# Designing a minibinder against glycerol-3-phosphate dehydrogenase

The target is NAD(P)H-dependent glycerol-3-phosphate dehydrogenase from Actinomycetes.

Target sequence: MPARRYRRRVQRLAGGACKNIIALACGMAVGIGLGENTAAAIITRGLAEIIRLGTALGANGATLAGLAGVGDLVATCTSPRSRNRSFGERLGRGETLQSAGKACHVVEGVTSCESVLALASSYDVEMPLTDAVHRVCHKGLSVDEAITLLLGRRTKPE

Starting binder, the first template: SLEDELEEIAKEKLEKVLKKYASKKQEKEVIEFYKKAAEKIKNGESKEDVIEEFLKKVFDLFIKTGAPTDEKLYQVVKLVLEFFKIFKKVYLN

The predicted pose of the binder on its target:
């Protein structure tokens, strides 16, 4: 009972953080002018990361994807009202992190990357989308470079 | 009524998308999910919440294993996004 309850709590927290990071990445793609196939690819990459992490934490991957709320994720990733999406969009249009942060306040997707990466690293799980967002937000990677890295990593849009 | 006509238009659009991706059994199940969603909306439930629940049911129907291939996951994400566009146009306008 306690181990199962701890595992479910960690899964929900990681899923929420990952949702915010995916929304930010979708915003970046919108901001540089990319279309629906790119958004689908980004959402797919993000879900694959959540499934890998959840599986390493002992969850059924399909259940974890359901707990992350794919409907809420899709709505958030396409909503102009999402703060994470809006922040990413400003970065994609060329705003600095400082300027975008003043306009939208610091968003959860920016602050969550390090803790998600640390958790994933402790289970030897690769998180390429989360890493790309972290590098844009904290290490000076350009949005164009981040999107290029994400589109080139083993997933082809159909 | 106008609401009944909009509901039928959405159903027809969903059916067209499903013909590309779904078996007839899967199509029947998705249409049943849709009918229940439409009833919930008519009964005053939040349109946003009902649509999100519907999309989750569709996703779970097509992703039955814990480790789908990247190609399968991508196809299902595209399907969910197409359904969201239909619902947004019909119900969230």
């Amino acid at each position: 009972m306690p181990a199962r309850r701890y595992r479910r709590r960690v899964q929900r927290l990681a899923g929420g953080a990952c949702k915010n990071i995916i929304a930010l990445a979708c915003g970046m793609a919108v901001g540089i002018g990319l279309g629906e196939n790119t958004a689908a690819a980004i959402i797919t990459r993000g879900l694959a990361e959540i499934i890998r992490l959840g599986t390493a934490l002992g969850a059924n991957g399909a259940t974890l994807a359901g707990l992350a709320g794919v409907g809420d994720l899709v709505a958030t990733c396409t909503s102009p009202r999402s703060r994470n999406r809006s922040f990413g969009e400003r970065l994609g249009r060329g705003e600095t992190l400082q300027s975008a942060g003043k306009a939208c306040h610091v968003v959860e997707g920016v602050t969550s990357c390090e803790s998600v990466l640390a958790l994933a690293s402790s289970y030897d799980v690769e998180m390429p989308l989360t890493d790309a967002v972290h590098r844009v937000c904290h290490k000076g990677l350009s949005v164009d470079e981040a999107i290029t890295l994400l589109l080139g990593r083993r997933t082809k849009p159909e | 009524s106008l609401e009944d006509e909009l509901e039928e238009i959405a159903k027809e659009k969903l059916e067209k998308v499903l013909k590309k991706y779904a078996s007839k059994k899967q199509e029947k199940e998705v249409i049943e999910f849709y009918k229940k969603a439409a009833e919930k909306i008519k009964n005053g439930e939040s349109k946003e919440d009902v649509i999100e629940e519907f999309l989750k049911k569709v996703f779970d129907l097509f992703i039955k294993t814990g480790a789908p291939t990247d190609e399968k996951l991508y196809q299902v994400v595209k399907l969910v996004l197409e359904f969201f566009k239909i619902f947004k146009k019909v119900y969230l306008n």

All structures and outcomes here are computed predictions, assessed at the interface, rather than measurements.

## Y74V and F84Y

What happens if both of these aromatic residues in binder helix 4 change?

Prediction: The variant is expected to be a much weaker binder. In the template, Tyr74 lies against target Ala40, Ala41 and Thr44, and Phe84 against target Val74 and Ala75. The variant cannot be placed reliably, so its contacts offer no explanation.

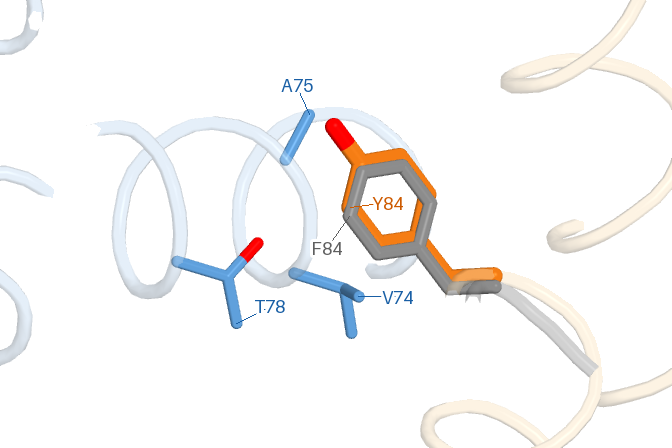
F84Y near target Val74, Ala75 and Thr78, with the old side chain gray, the new one orange and target residues blue. These views use one predicted model apiece and draw its polar contacts as dashes; the text follows the consensus of the predictions, so the two can differ.

## V17I, Y74V and K78V

What if Y74V comes with two other substitutions?

Prediction: Again, a much weaker binder is expected, with no dependable pose. Binder Val17 had no steady contact and Lys78 only grazed target Ala40, so suspicion falls on losing Tyr74.

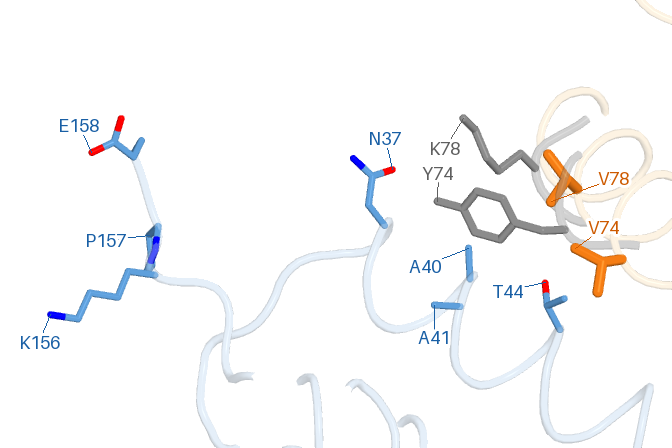
Y74V and K78V near target Ala40, Ala41 and Thr44.

## Y74V and V77L

How does the binder fare with position 74 smaller and 77 larger?

Prediction: Far weaker binding is expected. Binder Val77 originally rests on target Ala40 and Ile43. With the new pose uncertain and Y74V present, leucine cannot be judged separately.

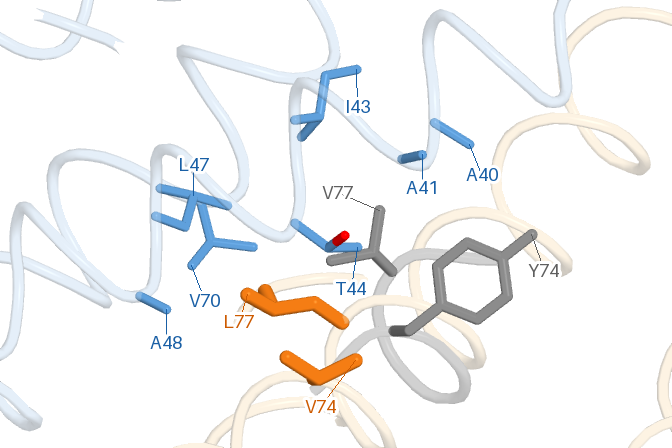
V77L and Y74V near target Ala40, Ile43 and Thr44.

## Y74M and L81K

What about methionine at 74 and lysine at 81?

Prediction: This too should be a much weaker binder, and no reliable pose emerges. Binder Leu81 sat among target Ala40, Ile43 and Val74, greasy surroundings that probably suit a charge poorly. Losing the ring at 74 may also matter.

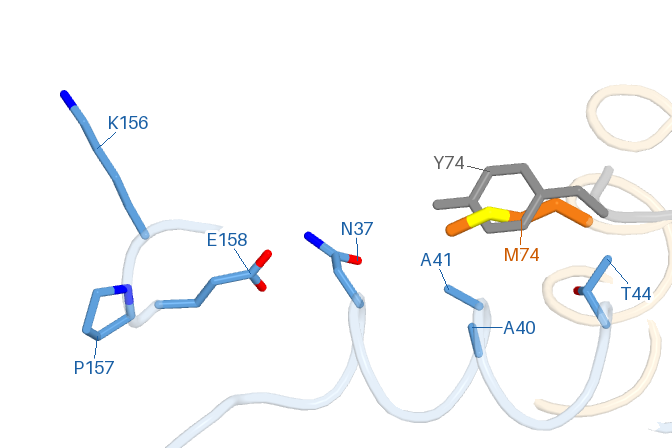
Y74M near target Ala40, Ala41 and Thr44.

## K56D and A67E

What do acidic residues in binder helix 3 and the following loop do?

Prediction: The variant is expected to be a stronger binder, and becomes the template. Where Lys56 brushed target Gly66 and Val70, Asp56 hydrogen-bonds to the backbone of Val70 and Gly71; a carboxylate is well suited to backbone NH groups. Glu67 reaches target Ile51, which Ala67 did not steadily touch. Either substitution could contribute.

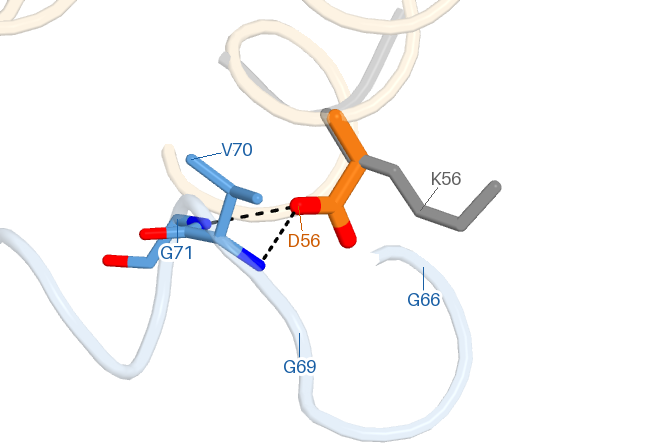
K56D near target Gly66, Val70 and Gly71.

## D60Q and Y74F

What follows from removing a charge at 60 and a hydroxyl at 74?

Prediction: Expected binding is about unchanged, and the template stays. Binder position 60 makes no steady contact either way. Phe74 covers target Ala40, Ala41 and Thr44 as tyrosine did, suggesting that the hydroxyl is dispensable.

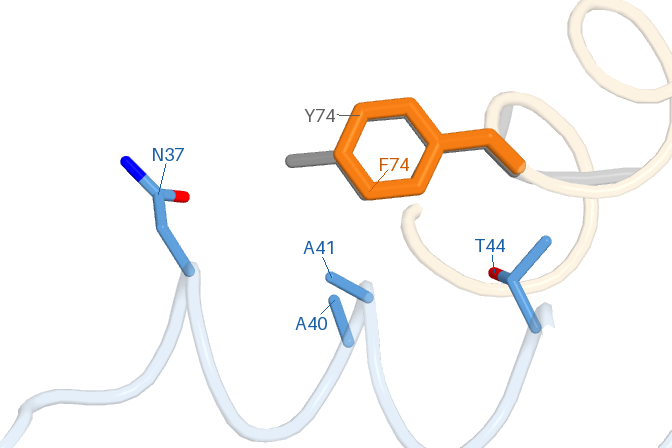
Y74F near target Ala40, Ala41 and Thr44.

## F84Y and K88E

How does the far end of binder helix 4 take a hydroxyl and a charge reversal?

Prediction: Neither a stronger nor a weaker binder is expected, so neither substitution is kept. Tyr84 retains target Val74 and Ala75 and adds Thr78, while Glu88 gives up lysine's faint touch on Thr78. This tolerance points toward Y74V as the first variant's problem.

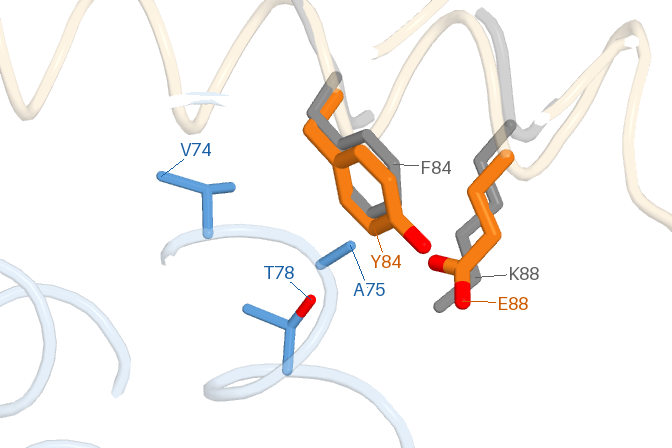
F84Y and K88E near target Val74, Ala75 and Thr78.

## F59M and L73T

Can methionine and threonine stand in for these hydrophobic residues?

Prediction: The result is expected to be a much weaker binder. Binder Phe59 touched target Leu47, Ala65 and Val70; methionine keeps only Val70. Leu73 spanned target Thr44, Leu47, Ala48 and Ile51; threonine keeps only Thr44. Binder Pro68 also leaves target Ile51. Thinner nonpolar packing is the likely cost.

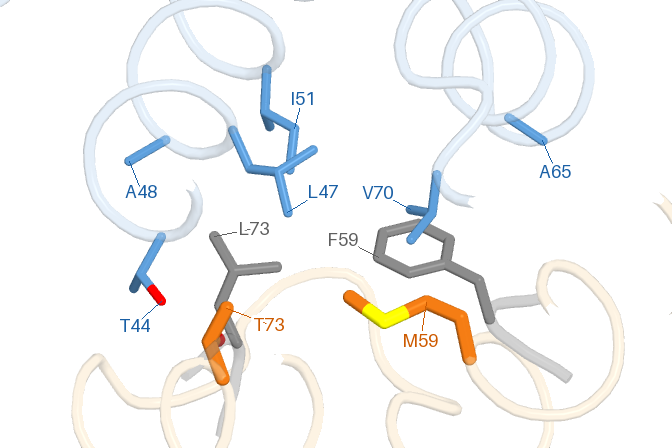
L73T and F59M near target Thr44, Leu47, Ala48 and Val70.

## L73H and F84W

What about histidine at 73 and a larger ring at 84?

Prediction: Expected binding falls sharply. Binder Trp84 preserves phenylalanine's packing and adds a hydrogen bond to target Thr78. However, His73 merely skims target Thr44 and Ile51, and binder Pro68 loses Ile51. A polar ring probably fits leucine's site poorly.

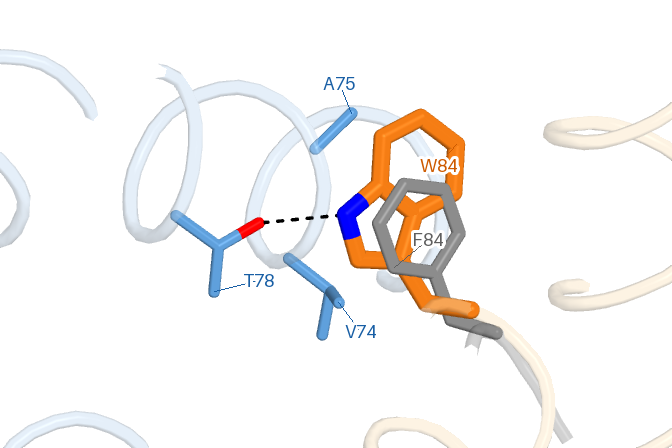
F84W near target Val74, Ala75 and Thr78.

## L2D, Y74F and F84L

What if Y74F returns alongside aspartate at 2 and leucine at 84?

Prediction: A stronger binder is expected, and all three substitutions enter the template. Binder position 2 remains without steady contact, and Phe74 keeps tyrosine's partners. Leu84 holds target Val74 but releases Ala75, while binder Lys88 gains a hydrogen bond to target Thr78. The smaller residue may let lysine approach, though no substitution is isolated.

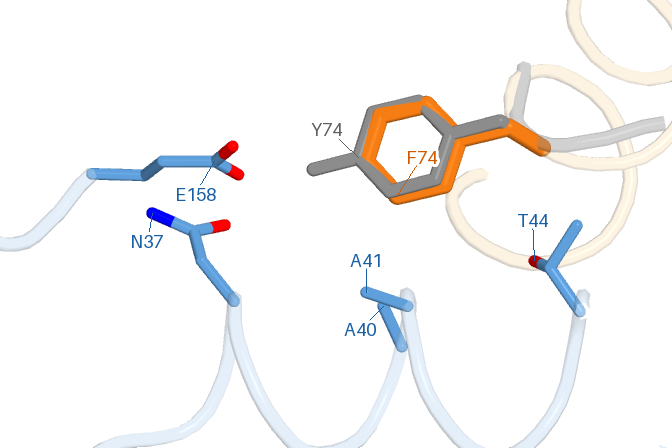
Y74F near target Asn37, Ala40, Ala41 and Thr44.

## L84Y and K88E

How do tyrosine at 84 and glutamate at 88 fare in this template?

Prediction: This time the variant is expected to be a weaker binder. Binder Tyr84 adds target Ala75 to leucine's Val74 contact, but Glu88 loses the hydrogen bond to target Thr78. The pair may cost more now because Lys88 has a bond to lose.

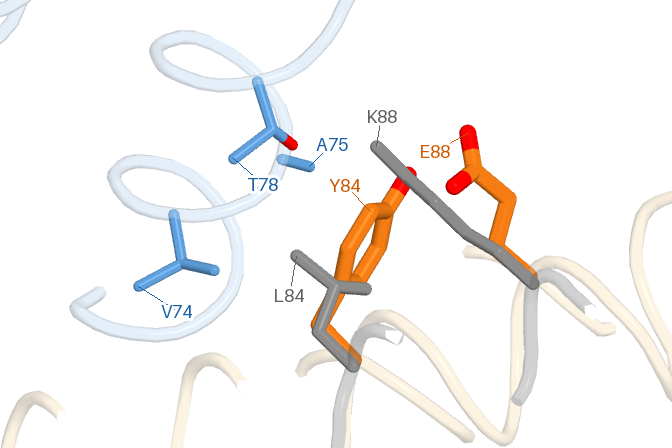
L84Y and K88E near target Val74, Ala75 and Thr78.

## E52Q, D70N and L73V

What if two acids become amides while Leu73 shortens?

Prediction: We expect a much weaker binder. Binder Gln52 stays against target Gly71 and Asp72, removing a like-charge pairing, and position 70 still grazes target Thr44 and Ala48. But Val73 keeps only Thr44, losing target Leu47 and Ala48, and binder Val77 slips off Thr44. The lost packing plausibly outweighs any electrostatic relief.

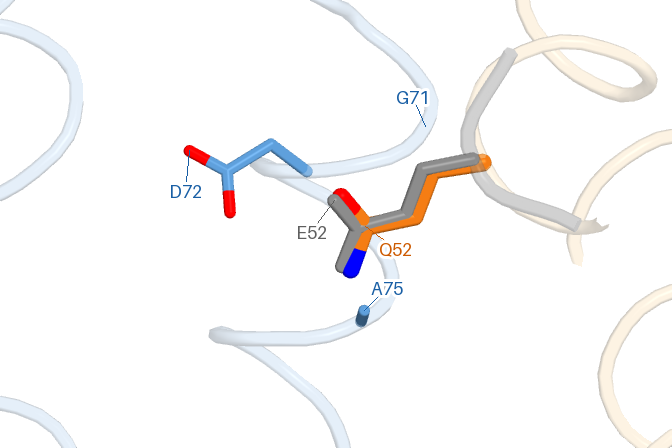
E52Q near target Gly71, Asp72 and Ala75.

## Y21R, G66T and F74V

What does valine at 74 do alongside changes in helix 1 and the loop?

Prediction: A weaker binder is expected. Binder position 21 has no steady contact before or after, and position 66 touches only lightly. Binder Val74 keeps target Thr44 but loses Ala40 and Ala41, probably for lack of reach. Binder Lys78 now packs against Ala40, perhaps softening the loss.

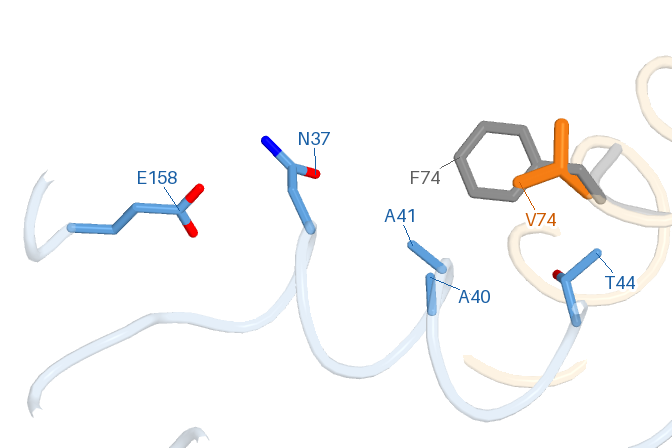
F74V near target Ala40, Ala41 and Thr44.

## L55N and F74V

And if F74V is paired with asparagine in helix 3?

Prediction: The variant should be a far weaker binder. Binder Val74 again retains only target Thr44, and Asn55 scarcely meets target Gly71, where leucine packed. Glycine has no side chain, so covering it may take a longer nonpolar partner.

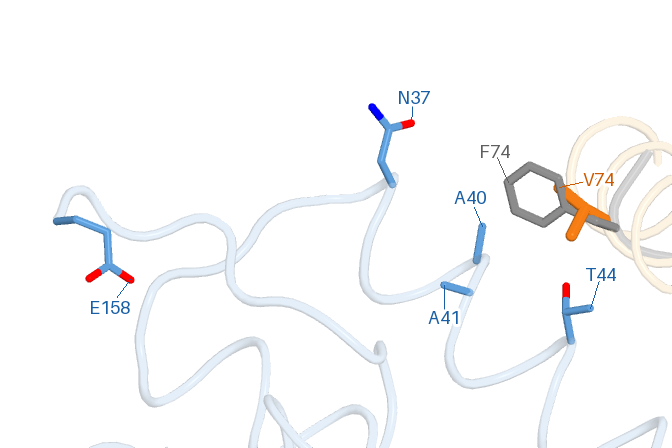
F74V near target Asn37, Ala40, Ala41 and Thr44.

## F74H, V77Q and L81Q

How do polar side chains fare along binder helix 4?

Prediction: Much weaker binding is expected. His74 and Gln77 both hydrogen-bond to target Thr44, and Gln77 also bonds to the Ala40 backbone. Yet His74 loses target Ala41, Gln81 loses Ala40 and Ile43, and binder Lys88 loses its Thr78 bond. The new bonds apparently cannot repay burying polar groups and surrendering hydrophobic contact.

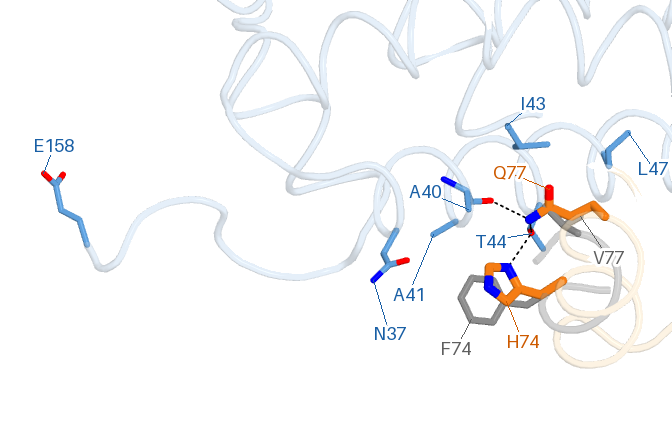
V77Q and F74H near target Ala40, Ile43, Thr44 and Leu47.

## T65I, E67A and F74V

What if the loop changes together with position 74?

Prediction: This is expected to be a much weaker binder. Binder Ile65 loses threonine's light touch on target Ala62, Ala67 no longer reaches target Ile51, and binder Val74 holds only Thr44. Binder Pro68 and Leu73 also leave target Ile51 and Leu47, respectively, suggesting that the loosening spreads.

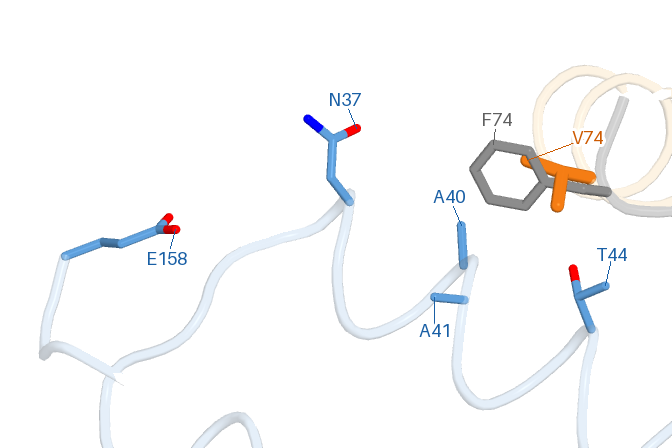
F74V near target Ala40, Ala41 and Thr44.

## F59G and F74V

What happens when these two phenylalanines give way to small residues?

Prediction: Expected binding drops steeply. Binder Gly59 loses target Ala65 and hardly meets Val70, while binder Val74 only brushes target Thr44. Binder Asp56 gains a backbone bond to target Asp72, but binder Glu52 and Leu55 leave Gly71, and Leu73 leaves Thr44. The rings probably help seat both helices.

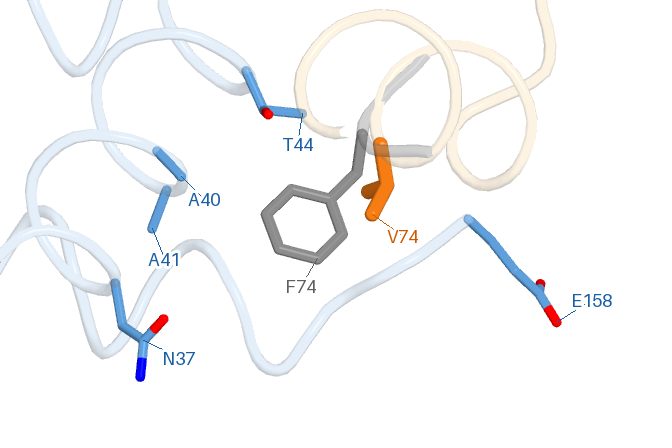
F74V near target Asn37, Ala40, Ala41 and Thr44.

## What this target wants

The best design carries L2D, K56D, A67E, Y74F and F84L. It has a confidently modelled interface and is expected to be a much stronger binder than the start.

Final sequence: SDEDELEEIAKEKLEKVLKKYASKKQEKEVIEFYKKAAEKIKNGESKEDVIEEFLDKVFDLFIKTGEPTDEKLFQVVKLVLEFLKIFKKVYLN

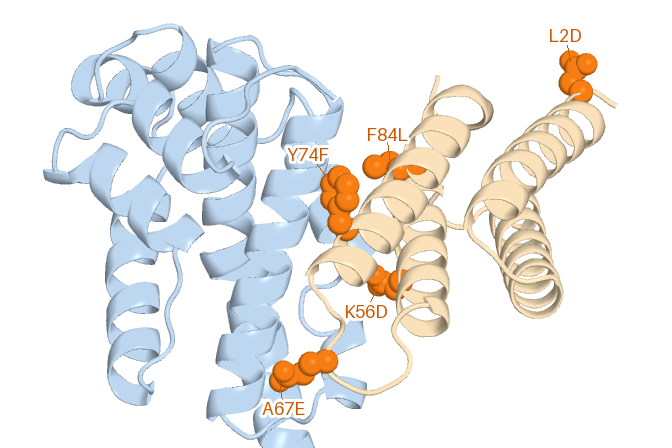
The final complex, with the target pale blue, the binder pale orange and side chains that differ from the start as orange spheres.

The predictions favor a hydrophobic face on binder helix 4: leucine at 73 against target Thr44, Leu47 and Ala48; phenylalanine or tyrosine at 74 over Ala40, Ala41 and Thr44; and nonpolar Val77 and Leu81 against Ala40 and Ile43. In helix 3, they favor Leu55 on target Gly71 and Phe59 on Ala65 and Val70. Position 84 appears more tolerant, with leucine in the best design.

Around this core, the favored design places Asp56 at the backbone of target Val70 and Gly71, and Glu67 and Pro68 against Ile51. Its Lys88 hydrogen-bonds to target Thr78, and Lys85, never varied, forms a salt bridge with target Glu36.

Although substitutions were always tested in groups, the predictions consistently disfavor shrinking binder positions 59, 73 or 74, or making the core polar, even when that brings extra hydrogen bonds.